Designing a minibinder against a winged helix-turn-helix domain

The target is a bacterial protein containing a winged helix-turn-helix domain. Its binding site is mostly helical, rich in serine and charged side chains, and bordered by loops.

Target sequence: MQYLEEYVYQKIWSELSDTDRNVLFALEGKEEMKIKDLRDKINMSSSLFSTYRDRLEKKGLIDTSKYGFIGLLLPRFSNFVEKQR

The starting binder has 92 residues: SYSNLVDESGIYRVIARFKGEIYRLLLKVEIEEVKEGNYKKVRVRDLTTGEVVTKYLDEDDQKLDLKDAFISLMDVEDEDDVEVLSVENIEN

Structure prediction before any mutation:
């Protein structure tokens, strides 16, 4: 099961755009970060960020259930993202 | 004249170039102010297909760029592939 999970993460990662990846990198593995702080860190408008929020949420990669906050949904994917730096 | 940035509900005709092709969309934009957190929730409906996407606009930046709606509706991989050519508000 471990090998299948890593394969799935590699597959997902290969399908992400550079902007998708930059959003994930900017989270720094956090389970909770203020969206405004993230947007300021990568200099992204609210309108454009909403697009990538939707994309990453549909893929199950981020948690946005708390208003105004964003975080990585899965700790194991967080470790995977940090290895991709 | 036109702007991609909208802050009013309405019906907008959007013409965009994407990977060499011209797309003509008719988009109904509905803006809801959410006082909890002072943000705007925006629904964009493609009136030809019926597809709806939802956008969230933070307190500090509350204008929708219709390019970003196009990206979501067309499932565009790279935002740089899209050029909006015109936007027309057709609802009074």
């Amino acid at each position: 099961m471990q090998y299948l999970e890593e394969y799935v993460y590699q597959k997902i990662w290969s399908e992400l755009s550079d902007t998708d990846r930059n959003v994930l990198f900017a989270l720094e593995g956090k389970e909770e970060m203020k969206i405004k702080d993230l947007r300021d860190k990568i200099n992204m408008s609210s309108s454009l960020f909403s697009t990538y929020r939707d994309r990453l949420e549909k893929k199950g990669l981020i948690d946005t259930s708390k208003y105004g906050f964003i975080g990585l949904l899965l700790p194991r994917f967080s470790n995977f993202v940090e290895k991709q730096r | 004249s036109y702007s991609n940035l909208v802050d009013e509900s309405g019906i907008y005709r959007v013409i965009a170039r994407f990977k060499g092709e011209i797309y003509r969309l008719l988009l109904k934009v509905e803006i809801e102010e959410v006082k909890e957190g002072n943000y705007k929730k925006v629904r964009v409906r493609d009136l030809t297909t019926g597809e709806v996407v939802t956008k969230y606009l933070d307190e500090d930046d509350q204008k929708l760029d219709l390019k970003d709606a196009f990206i979501s509706l067309m499932d565009v991989e790279d935002e740089d592939d899209v050029e909006v050519l015109s936007v027309e508000n057709i609802e009074n």

All structures and binding effects here come from computation, not experiment. Each variant is built on and compared with the reference, the best design so far. Substituted residues always belong to the binder, and target residues are labelled as such.

1. I71→L and S72→G alter the binder's helix, where I71 rests against target T51 and S72 grazes it. The pair likely disfavors complex formation. The variant has no reliable placement on the target, so contacts cannot explain the result. Glycine can loosen a helix, but neither substitution is tested separately.

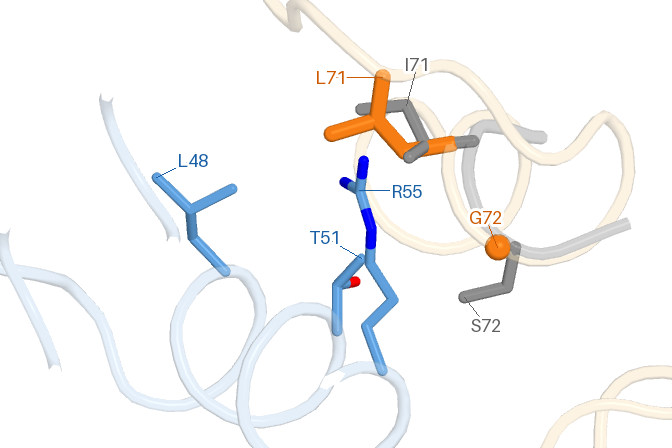
I71→L and S72→G near target L48, T51 and R55, with old side chains gray, new ones orange and target residues blue. In every panel, a dashed line is a polar contact in that particular model; a bond that most other predictions lack is treated as absent in the text.

2. D60→E and E77→K, both in loops, accompany I71→L. D60 contacts target K36 and forms a salt bridge with target R39, I71 lies against target T51, and the E77 backbone hydrogen-bonds to target R55. Judged against the reference, the set confers greatly diminished predicted binding. The binding geometry is uncertain, leaving the cause open.

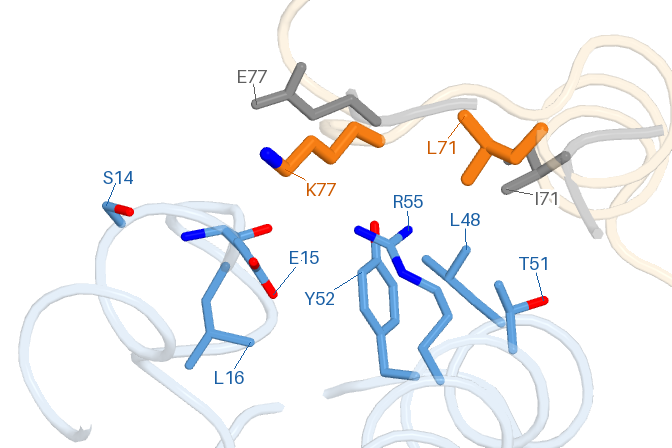
E77→K and I71→L with target E15, L16, T51 and R55.

3. This variant combines K55→H, K63→E, E77→G and N89→L. On strand 4, K55 contacts target S50 and hydrogen-bonds to target T51. K63 brushes target S47, the E77 backbone bonds to target R55, and N89 has no lasting contact. The predicted outcome is a gain of affinity, and this becomes the reference. H55 nestles against target S50 and T51 and hydrogen-bonds to the target S47 backbone. G77 keeps the backbone bond, while E63 and L89 make no persistent contact. Histidine's compact polar ring may suit these small hydroxyl-bearing residues, though the four substitutions share the credit.

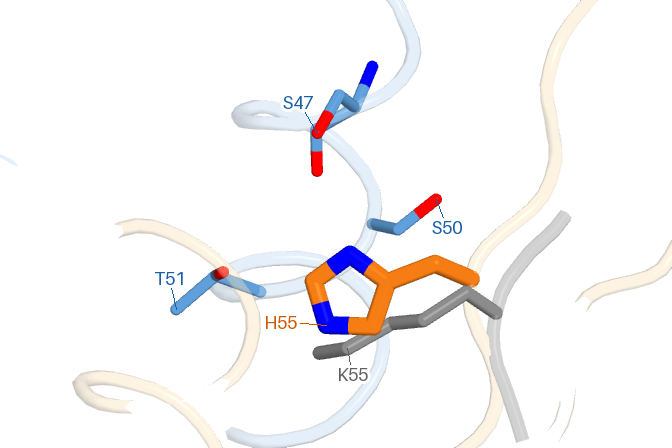
K55→H beside target S47, S50 and T51.

4. L57→Q, D58→L, D61→L and D78→G come together. L57 leans on target S47, while loop residues D58 and D61 both pair with target R39 and hydrogen-bond to target S46. D78 hydrogen-bonds to target S17, D18, T19 and Y52. In silico, affinity declines sharply relative to the reference. No dependable complex emerges. Removing three carboxylates plausibly costs their polar interactions, since leucine cannot pair with arginine.

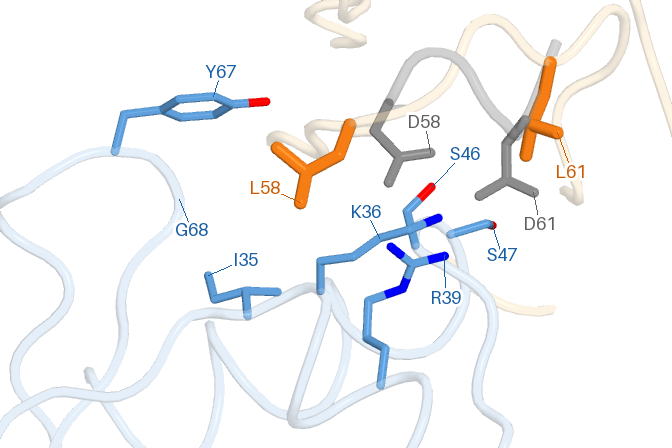
D58→L and D61→L, overlaid on the reference's pose, near target K36, R39 and S46.

5. D60→E and I71→L return as a pair. D60 now forms a salt bridge with target K36, and I71 sits against target T51. These substitutions likely favor complex formation, and both are carried forward. E60 preserves the bridge, while L71 lightly touches target L48, T51, Y52 and R55. Longer acidic reach or a differently branched hydrophobe may fit better. Both also appear in variant 2, so their effect evidently depends on the surrounding sequence.

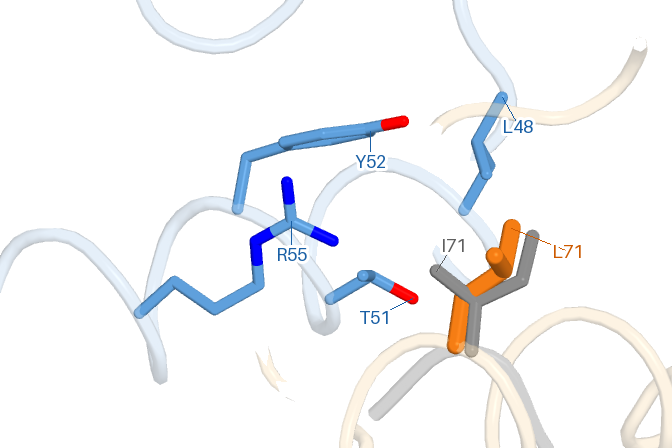
I71→L among target L48, T51, Y52 and R55.

6. Y39→V shortens a strand 3 residue that contacts target Y67, and G77→K adds a side chain where the backbone bonds to target R55. Against the reference, the pair confers diminished predicted binding. V39 still meets target Y67, and K77 keeps its bond while reaching target L16 and S17. However, binder H55 loses its bond to target S47, and binder Y56 loses contacts with target S46 and R53. This rearrangement of strand 4 may outweigh the gains.

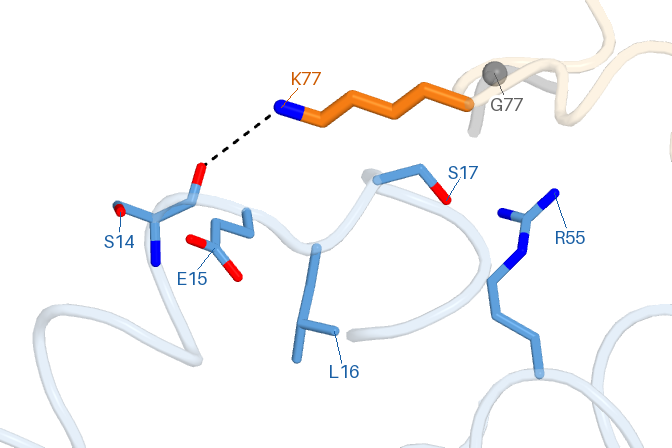
G77→K near target E15, L16, S17 and R55.

7. E51→Q, L64→R and L71→Q are combined. E51, on strand 4, forms a salt bridge with target K58, L64 grazes target S47, and L71 skims the patch around target T51. The predicted outcome is a large loss of affinity. The binder's position is unresolved. Neutralizing an acid and making two leucines polar could weaken both charge pairing and packing.

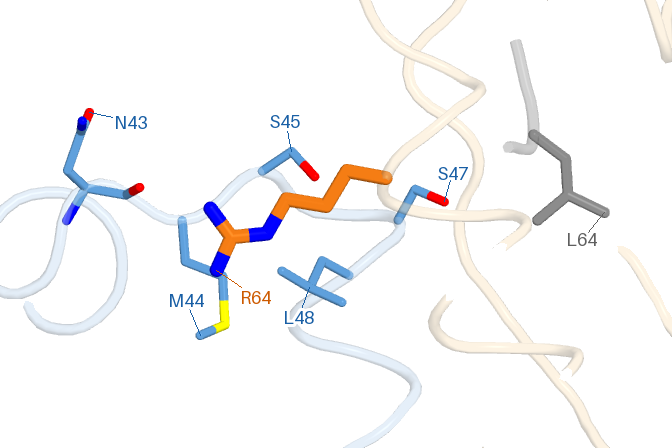
L64→R, overlaid on the reference's pose, near target S45, S47 and L48.

8. Y39→E, H55→N, L64→F and S72→N follow. Y39 contacts target Y67, H55 engages target S47, S50 and T51, L64 brushes target S47, and S72 hydrogen-bonds to target T51. Computed affinity declines relative to the reference. Yet E39 gains a salt bridge with target R53, N55 bonds to target S50 and T51, F64 presses against target S47, and N72 bonds to target D54. Meanwhile binder D61 loses its bridge to target R39, and binder D61 and Y56 each lose a bond to target S46. The new interactions may come at the expense of more valuable ones.

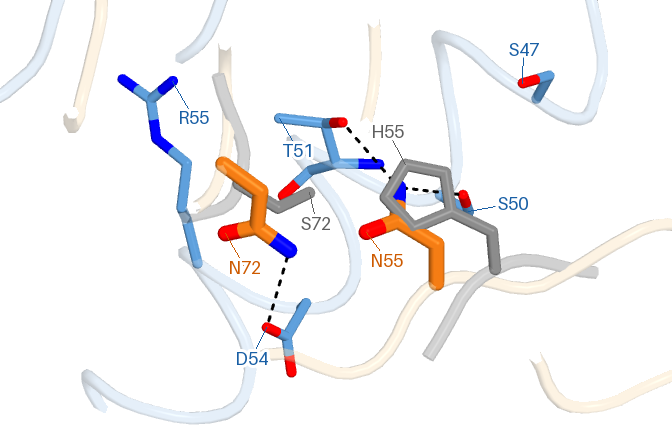
H55→N and S72→N with target S47, S50, T51 and D54.

9. Y39→V and S72→G remove an aromatic ring lying against target Y67 and a hydroxyl bonded to target T51. The pair likely leaves complex formation about unaffected, and the reference stays. V39 and G72 only graze their former partners, and binder Y56 loses contact with target R53. The original side chains seem dispensable here, unless their effects cancel.

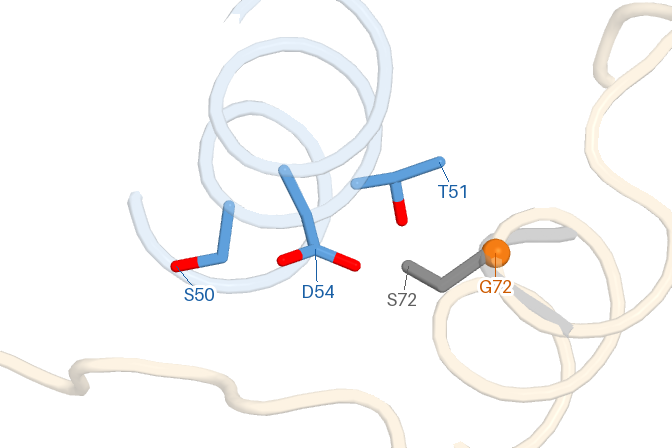
S72→G beside target S50, T51 and D54.

10. D58→N and D68→L replace two acids. D58 pairs with target R39 and bonds to target S46. D68, in the helix, hydrogen-bonds to target S47 and the target L48 backbone. Compared with the reference, the pair confers much weaker predicted binding. N58 makes only glancing contact, and binder D61 also loses its bridge to target R39. L68 keeps the packing and a backbone bond to target T51, but loses both other hydrogen bonds. Similar size apparently cannot substitute for a carboxylate at one or both positions.

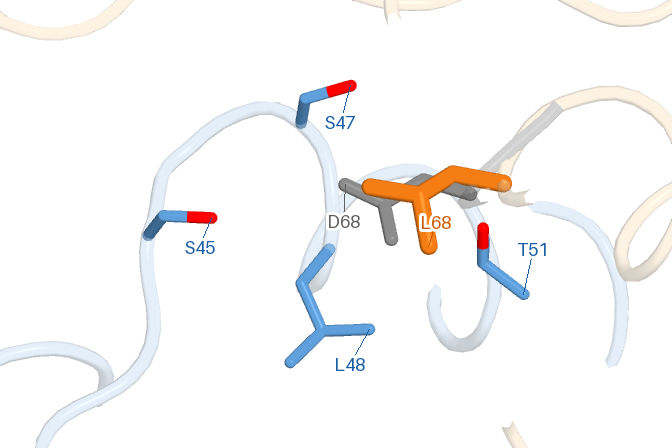
D68→L beside target S45, S47, L48 and T51.

11. T54→K, D58→Q and L71→D come together. T54 lightly touches target S50 and D54, D58 bridges to target R39, and L71 skims the patch around target T51. The predicted outcome is a severe loss of affinity. The model finds no convincing arrangement. Glutamine cannot form the salt bridge, and aspartate may be poorly accommodated near target L48 and Y52.

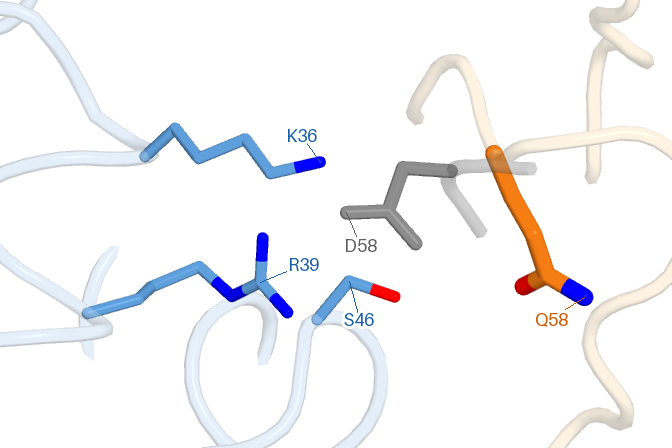
D58→Q, overlaid on the reference's pose, near target K36, R39 and S46.

12. H55→I and G77→E alter residues that hydrogen-bond to the target S47 backbone and to target R55, respectively. In silico, affinity falls far below that of the reference. No trustworthy complex is available to inspect. Isoleucine's side chain cannot hydrogen-bond, and glutamate might be repelled by nearby target E15.

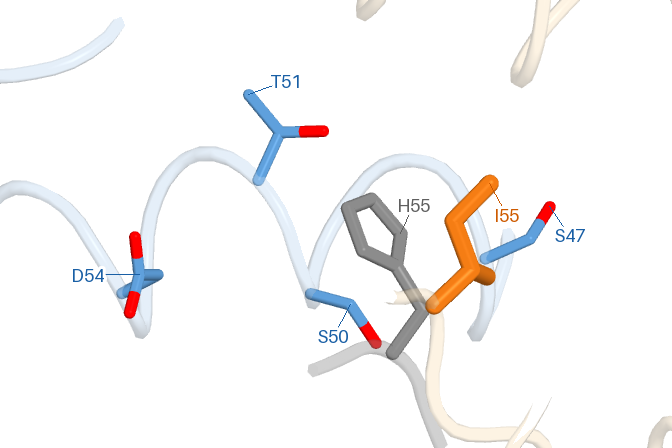
H55→I beside target S47, S50, T51 and D54.

13. L71→N, S72→L and V76→E alter the helix and the following loop. L71 skims target L48, T51, Y52 and R55, S72 bonds to target T51, and the V76 backbone bonds to target R55. The set likely disfavors complex formation strongly. Of its four neighbors, position 71 retains only target T51. L72 trades the hydrogen bond for packing against target T51, D54 and R55, while E76 loses the backbone bond and forms no salt bridge. Added bulk at 72 may shift the binder, as binder H55 and Y56 also lose contacts.

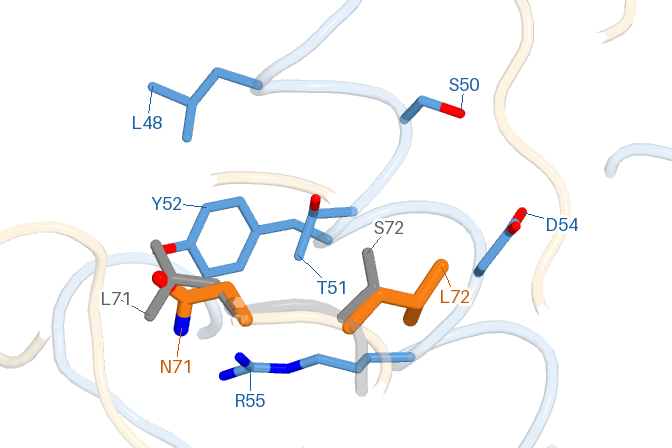
S72→L and L71→N with target L48, T51, Y52, D54 and R55.

14. L57→F enlarges a residue resting against target S47, and L71→A shrinks one lying near target T51. Judged against the reference, the pair confers greatly diminished predicted binding. The placement is too uncertain to assign contacts. Crowding at 57 and a gap at 71 are both possible causes.

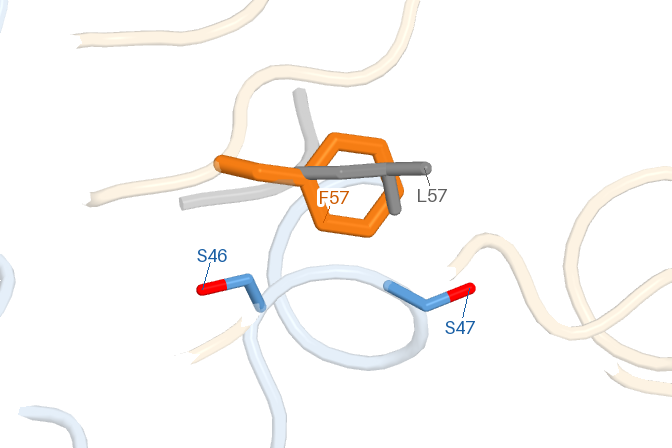
L57→F beside target S46 and S47.

15. H55→M, D68→T and D78→G are combined. H55 bonds to the target S47 backbone, D68 to target S47 and L48, and D78 to target S17, D18, T19 and Y52. The predicted outcome is a large loss of affinity. M55 retains only contact with target S50. T68 still bonds to target S47 but no longer to the target L48 backbone, and G78 has only a backbone bond to target Y52. Thinning the hydrogen bonds in three places probably explains the decline.

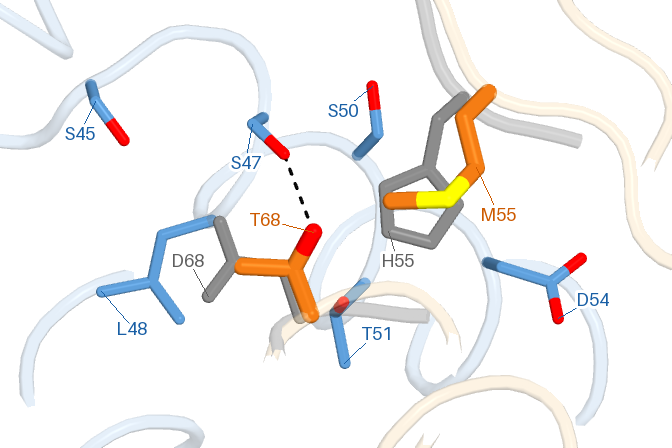
D68→T and H55→M with target S47, L48, S50 and T51.

16. Y39→V, S72→G and G77→K are brought together. Y39 contacts target Y67, S72 bonds to target T51, and the G77 backbone bonds to target R55. Computed affinity improves over the reference, and all three are kept. V39 and G72 touch the target only lightly. K77 hydrogen-bonds to the target E15 backbone and lies against target S17, while binder K35 reaches target Y67 and binder D75 switches its salt bridge from target K58 to R55. This sequence differs from variant 9 only by K77, and from variant 6 only by G72, so each helps in this setting. Glycine may give the adjoining loop freedom to seat the lysine.

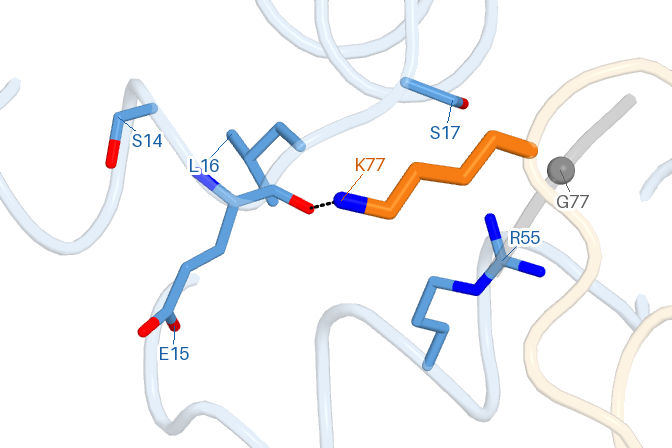
G77→K with target S14, E15, L16, S17 and R55.

Variant 16 is the best design overall, with a confidently modelled interface and far better predicted binding than the start. It carries Y39→V, K55→H, D60→E, K63→E, I71→L, S72→G, E77→K and N89→L.

Final sequence: SYSNLVDESGIYRVIARFKGEIYRLLLKVEIEEVKEGNVKKVRVRDLTTGEVVTHYLDEEDQELDLKDAFLGLMDVKDEDDVEVLSVELIEN

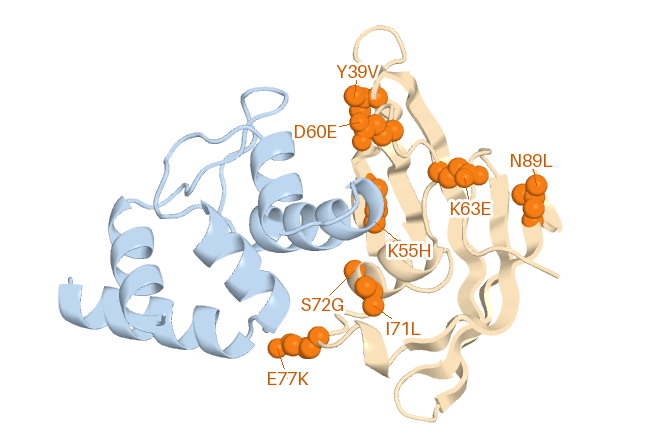
The final complex, with the target pale blue, the binder pale orange and side chains that differ from the start as orange spheres.

The predictions favor a binder that covers target S46 to T51 with strand 4 and the helix, and offers acids to the surrounding basic residues. Binder D58 pairs with target R39, D75 with target R55, and E51 with target K58, while binder D68 hydrogen-bonds to target S47 and L48. On the strand, the favored residues are histidine at 55, a tyrosine at 56 whose backbone bonds to target S50, and leucine at 57. Leucine at 71 supplies a medium-sized hydrophobe, and lysine at 77 is favored in the company of glycine at 72 and valine at 39.

The predictions argue against removing the carboxylate at 58, 68 or 78, replacing H55 with asparagine or a hydrophobe, and making 71 polar or very small. These warnings come from combined substitutions, so individual blame remains an inference. New contacts appear to be a poor bargain when they disturb the network around target R39, S46 and S47.